The target is perlustrin from Haliotis laevigata: LSCASCENAACPAIGLPCKPSEYVYTPCGCCPQCPLELGQPCGSFTQRCQFDLWCLRRKGNKIEAYKYVPWHLDFKGVCARVDV

The starting nanobody, numbered sequentially along its chain: QVQLVESGGGLVQAGGSLRLSCAASGRTSGTFPYGWYRQAPGKQRELVAAILLSGITVYGDFVKGRFTISRGNAKNTVYLQMNSLSVEDTAVYYCAAFRPHGDVLTITPRGNADYWGQGTQVTVSS

A model of the two together, with the target as the first chain:
Amino acid sequence: LSCASCENAACPAIGLPCKPSEYVYTPCGCCPQCPLELGQPCGSFTQRCQFDLWCLRRKGNKIEAYKYVPWHLDFKGVCARVDV
Amino acid sequence: QVQLVESGGGLVQAGGSLRLSCAASGRTSGTFPYGWYRQAPGKQRELVAAILLSGITVYGDFVKGRFTISRGNAKNTVYLQMNSLSVEDTAVYYCAAFRPHGDVLTITPRGNADYWGQGTQVTVSS
């Protein structure tokens, strides 16, 4: 994965609804975002799900879930609880 | 440590129904995905059903809507309701629990569970 430099990125000054301690980034992303919520689409090129959620895919009779989806996978899932 | 104890197995006539129960105990027993696997003599173990905390379920292809997995709210109990049973459903049924390994959790058709019960025999007569 080859990323452009963030040297000249302009990010919104304010307005994220989550705490700064929760800020996350997409792969190669230059600006903070909030973690994905329960039920939202997630995958190799999104930011991670909220702390207690995993990016989960059902394919056939197999379940796969990642807390941090490896960027090199072509993985698409939905944020879900897999344990407490 | 999680302990899993199955119950509810037995002999049933074809077309009949049976409900299996799995009681989970130990620290964090209410925090894991659970599932049911089965193994008939001379065959490989196969996934029957699994259920996540969120209520997401998966079923083996052979189930074809006949079985339903559910999770009780007391004593961390997991159930498998089996309807329209046939002779091909005769097997030992195992309760299973899955622990995340690092940042990855998988549930596979052949079984990668971290905790297994002792099994309960289900026998379907013609």

All structures and binding effects described here are computed predictions, not laboratory measurements.

Suppose you are considering the I107Q mutant of this binder. Does it bind better or worse than the starting sequence?

Result: Far worse; predicted binding drops sharply. Binder I107, in CDR3, lies against target I63, and their backbones share a hydrogen bond. With glutamine, no reliable binding arrangement emerges, which suggests that the nonpolar contact matters. The starting design remains the parent sequence.

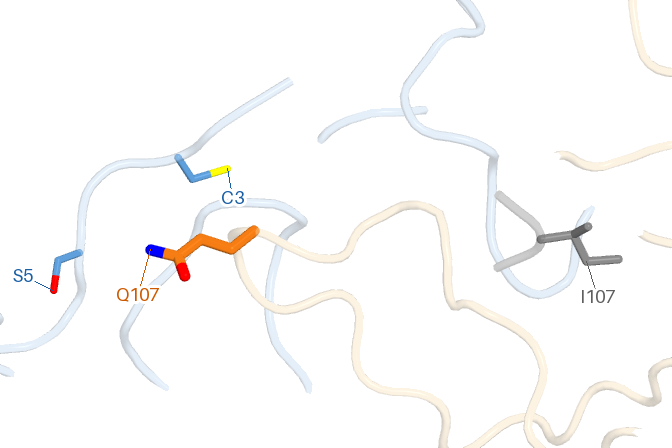
I107Q, with the old binder overlaid on the new pose, shows the old side chain in gray, the new in orange, and target C3 and S5 in blue. In every panel, a dashed line is a polar contact in that particular model; only those that persist from model to model count as bonds in the text.

Does S54E, in CDR2, hurt or help binding?

Result: Neither, by prediction. Serine hydrogen-bonds to the backbone of target R81, whereas glutamate forms a salt bridge with that arginine. Several other contacts shift, and the gains plausibly offset the losses. The binder keeps S54.

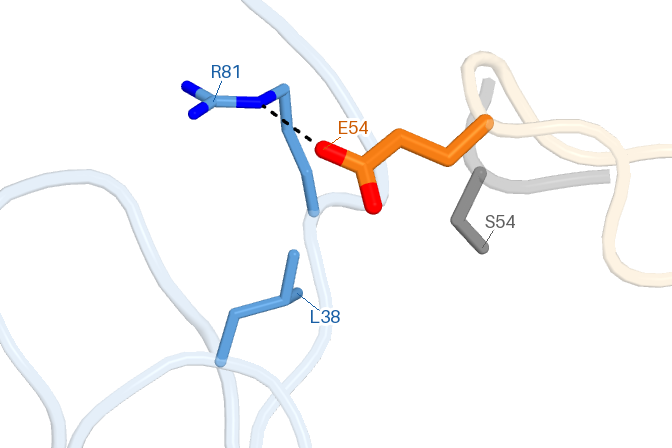
S54E is shown with target L38 and R81.

Could L105I+I107W boost the binder's affinity?

Result: No, it is predicted to weaken binding greatly, and the pair is dropped. In the parent sequence, these CDR3 residues bond to the backbone of a target strand at A65 and I63. The mutant cannot be placed with confidence. Tryptophan may be too bulky, but the two effects cannot be separated.

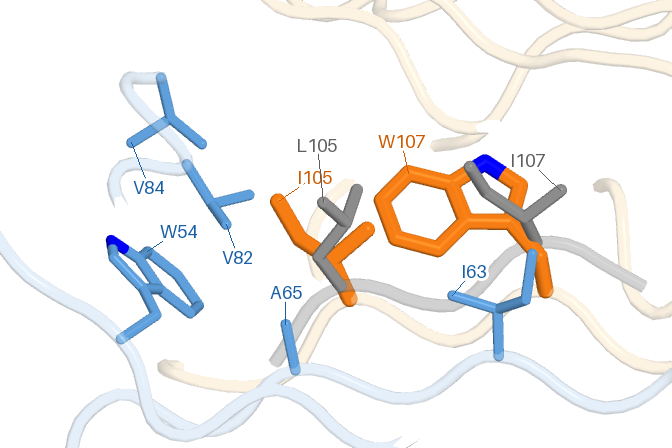
L105I+I107W is shown with target W54, I63, A65, V82 and V84.

If T106I were the only difference from the parent sequence, would binding remain the same?

Result: No, it is predicted to increase. Both side chains at this CDR3 position rest against target E64, and binder I56 loses its contact with target L56, so the contacts do not explain the gain. Isoleucine may better cover the nonpolar stem of the glutamate. This mutant becomes the parent sequence.

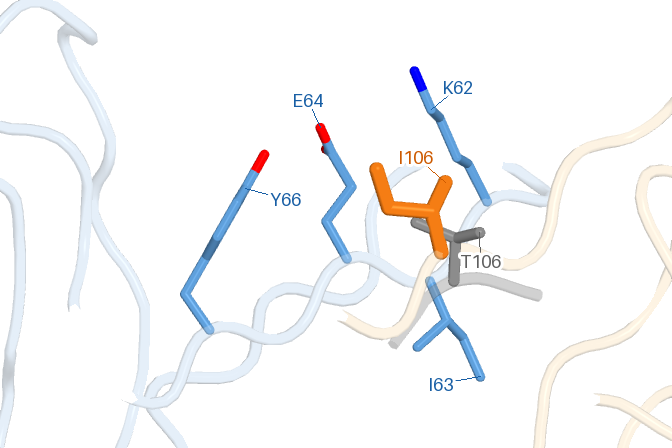
T106I is shown with target K62, I63, E64 and Y66.

Does the I106T+R110G mutant bind better or worse than this parent sequence?

Result: Worse; modelled binding drops. The restored threonine still meets target E64, and CDR3 position 110 has no lasting target contact as either residue. Undoing T106I could account for the loss, though glycine may also loosen the loop. Neither mutation is kept.

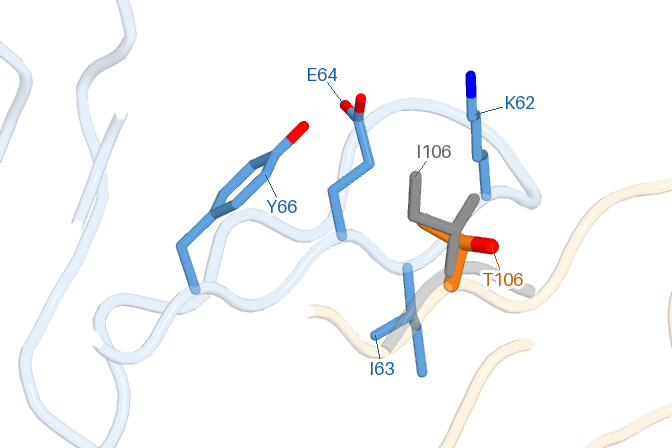
I106T is shown with target K62, I63, E64 and Y66.

Would you say S54I hurts or helps?

Result: It hurts predicted binding and is discarded. Isoleucine lacks the hydroxyl that bonds to the backbone of target R81, and it only grazes target R81 and D83. Binder L52 also loses contact with target I63. Unlike glutamate, isoleucine offers no salt bridge in exchange, which may explain the difference.

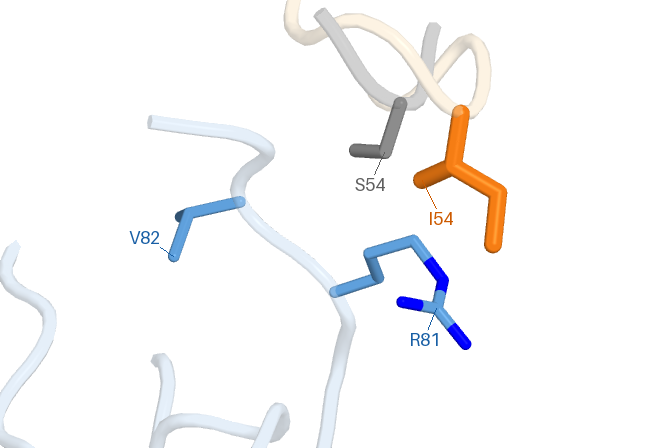
S54I is shown with target R81 and V82.

Could L53N, in CDR2, strengthen binding?

Result: Yes, a slight gain is predicted. Leucine sits against target D83 and V84, while asparagine only brushes target V82, D83 and V84. Lighter contact is no obvious reason for a gain, but a polar residue may suit the target's acidic chain end better. L53N joins the parent sequence.

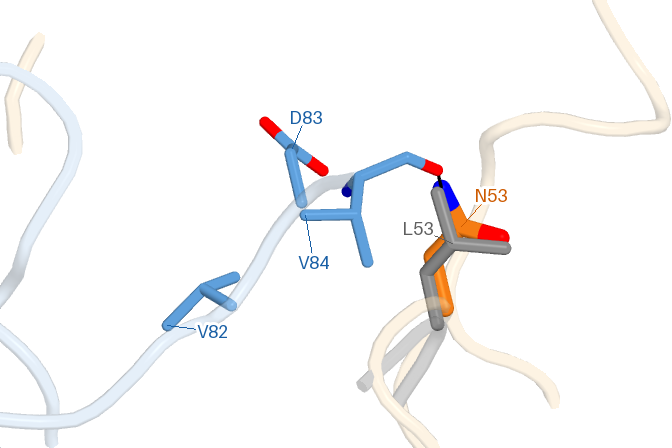
L53N is shown with target V82, D83 and V84.

With T108S as the only change, would binding stay level?

Result: Yes, it is expected to stay about the same. Either residue at this CDR3 position merely skims target N61 and K62, so threonine's methyl group seems to matter little. Binder S54 gains a hydrogen bond to the backbone of target V82 without evident benefit. The parent sequence keeps T108.

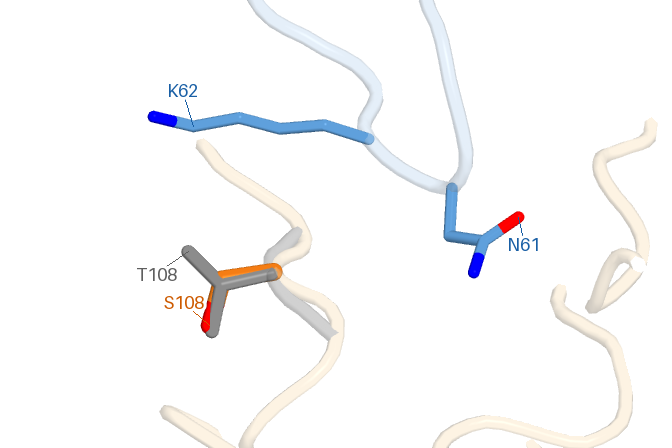
T108S is shown with target N61 and K62.

If you ordered the CDR1 mutant F32T+P33A, should you expect better or worse binding?

Result: Slightly better, by prediction. Neither original residue contacts the target consistently. Binder T32 now lightly touches target V82 and D83, while binder A33 stays uninvolved. Target V82 also gains a backbone hydrogen bond with binder N53 and contact with binder L105. The pair may help neighboring loops settle, though neither mutation can be credited alone. Both are carried forward.

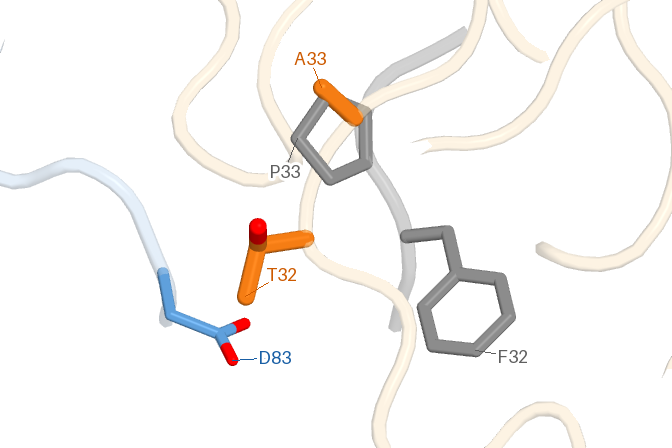
F32T+P33A is shown with target D83.

Does L105V hurt or help binding?

Result: Neither; computed binding is about level. Valine preserves the backbone hydrogen bond to target A65 and leans on target W54 instead of V82. Exchanging one hydrophobic partner for another appears to be an even trade. The binder retains L105.

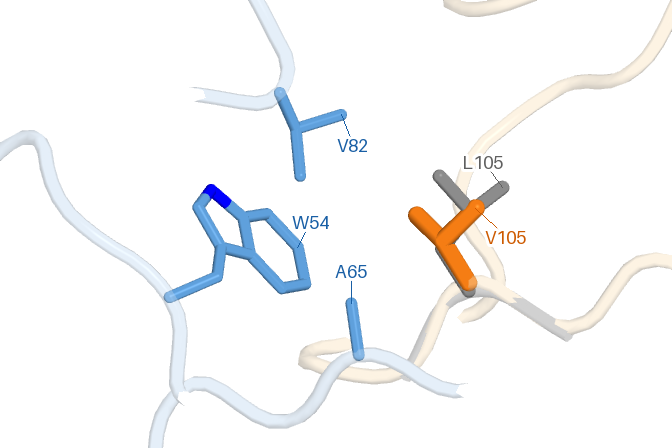
L105V is shown with target W54, A65 and V82.

Could I107F raise affinity?

Result: No, predicted binding falls steeply, and the binder keeps I107. Phenylalanine maintains both the backbone bond and the contact with target I63. However, binder L52 parts from target I63, binder L47 parts from target N61, and binder N53 loses its backbone bond to target V82. The larger ring may push the surfaces out of alignment, so hydrophobicity alone seems insufficient here.

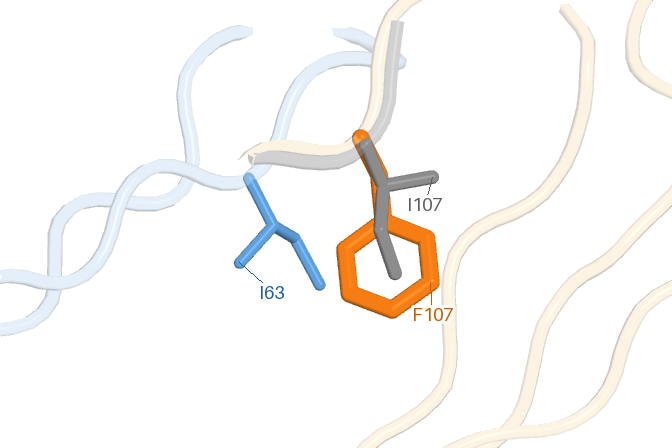
I107F is shown with target I63.

If S54D were the only difference from the parent sequence, would binding hold steady?

Result: No, a large decrease is predicted. Binder S54 by now bonds to the backbones of target R81 and V82. Aspartate touches target R81 but makes neither bond, and binder N53 loses its bonds to target V82 and D83. Shorter than glutamate, aspartate forms no compensating salt bridge, and target D83 may repel it. Serine stays.

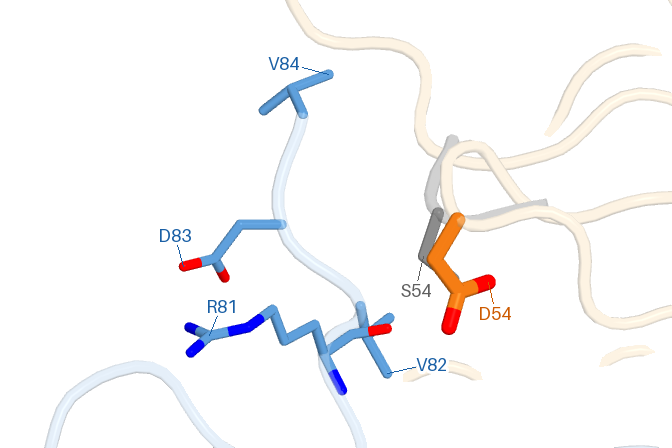
S54D is shown with target R81, V82, D83 and V84.

Does the CDR3 mutant D103I+P109T bind better or worse than the parent sequence?

Result: Worse; predicted binding drops. Binder I103 preserves aspartate's backbone bond to target K67 and its contacts with target K67 and Y68, but loses the negative charge near that lysine. Binder T109 scarcely reaches target N61, where proline sits closely. Either change could be responsible, and neither is kept.

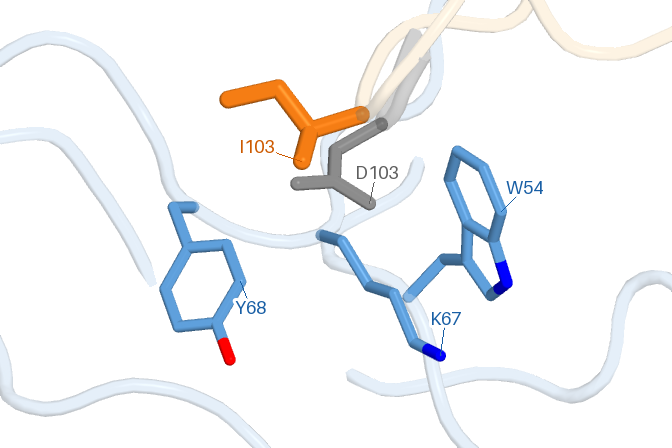
D103I is shown with target W54, K67 and Y68.

Does P109E on its own hurt or help?

Result: Neither, in the computed comparison. Glutamate keeps the contact with target N61 and adds a hydrogen bond to it, while binder L47 and V58 lose touch with that residue. These effects may cancel. The parent sequence keeps P109, although proline does not appear essential.

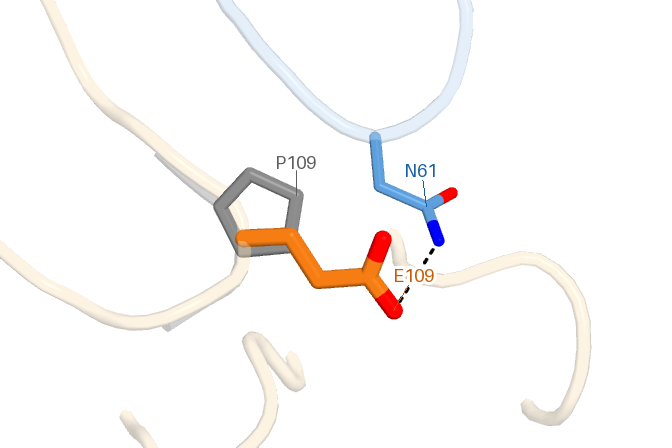
P109E is shown with target N61.

Could N53A+D103I boost binding?

Result: No, it is predicted to weaken binding, and the pair is set aside. Binder A53 still touches target D83 but lacks asparagine's hydrogen bonds to target D83 and V82. Binder I103 again retains the contacts with target K67 and Y68. Lost bonds, lost charge or both may contribute, since D103I is never tested alone.

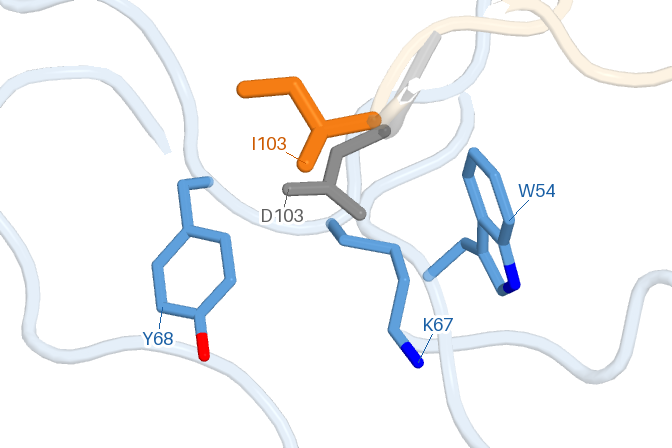
D103I is shown with target W54, K67 and Y68.

The best design overall carries F32T+P33A+L53N+T106I. It is predicted to bind far better than the starting nanobody, with moderate confidence in the modelled interface.

Its sequence is: QVQLVESGGGLVQAGGSLRLSCAASGRTSGTTAYGWYRQAPGKQRELVAAILNSGITVYGDFVKGRFTISRGNAKNTVYLQMNSLSVEDTAVYYCAAFRPHGDVLIITPRGNADYWGQGTQVTVSS

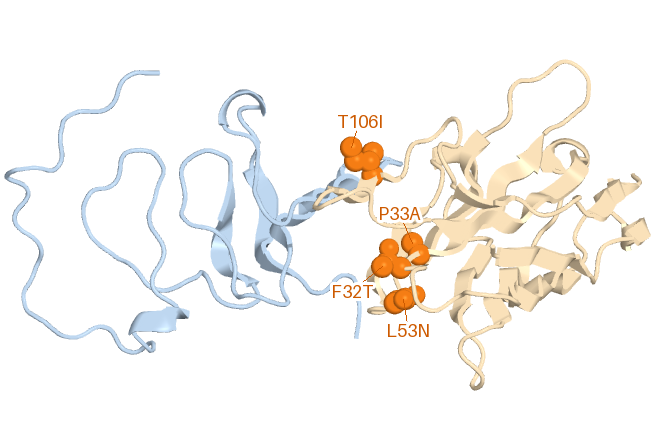
The whole final complex shows the target in pale blue and the binder in pale orange, with side chains that differ from the start as orange spheres.

What, then, does perlustrin want from a binder? The predictions favor a CDR3 whose positions 103, 105 and 107 pair through their backbones with target K67, A65 and I63. They favor isoleucine at binder 107 and isoleucine over threonine at 106. Leucine or valine serves at binder 105, threonine or serine at 108, and proline or glutamate at 109. Aspartate is the safer choice at binder 103, though that evidence comes only from double mutants.

In CDR2, the predictions favor neutral, polar N53 and S54, hydrogen-bonding to target R81, V82 and D83, with modest support from the CDR1 pair T32 and A33. They argue against glutamine or an aromatic ring at binder 107, and against isoleucine or aspartate at binder 54, which give up serine's hydrogen bonding with no salt bridge in return.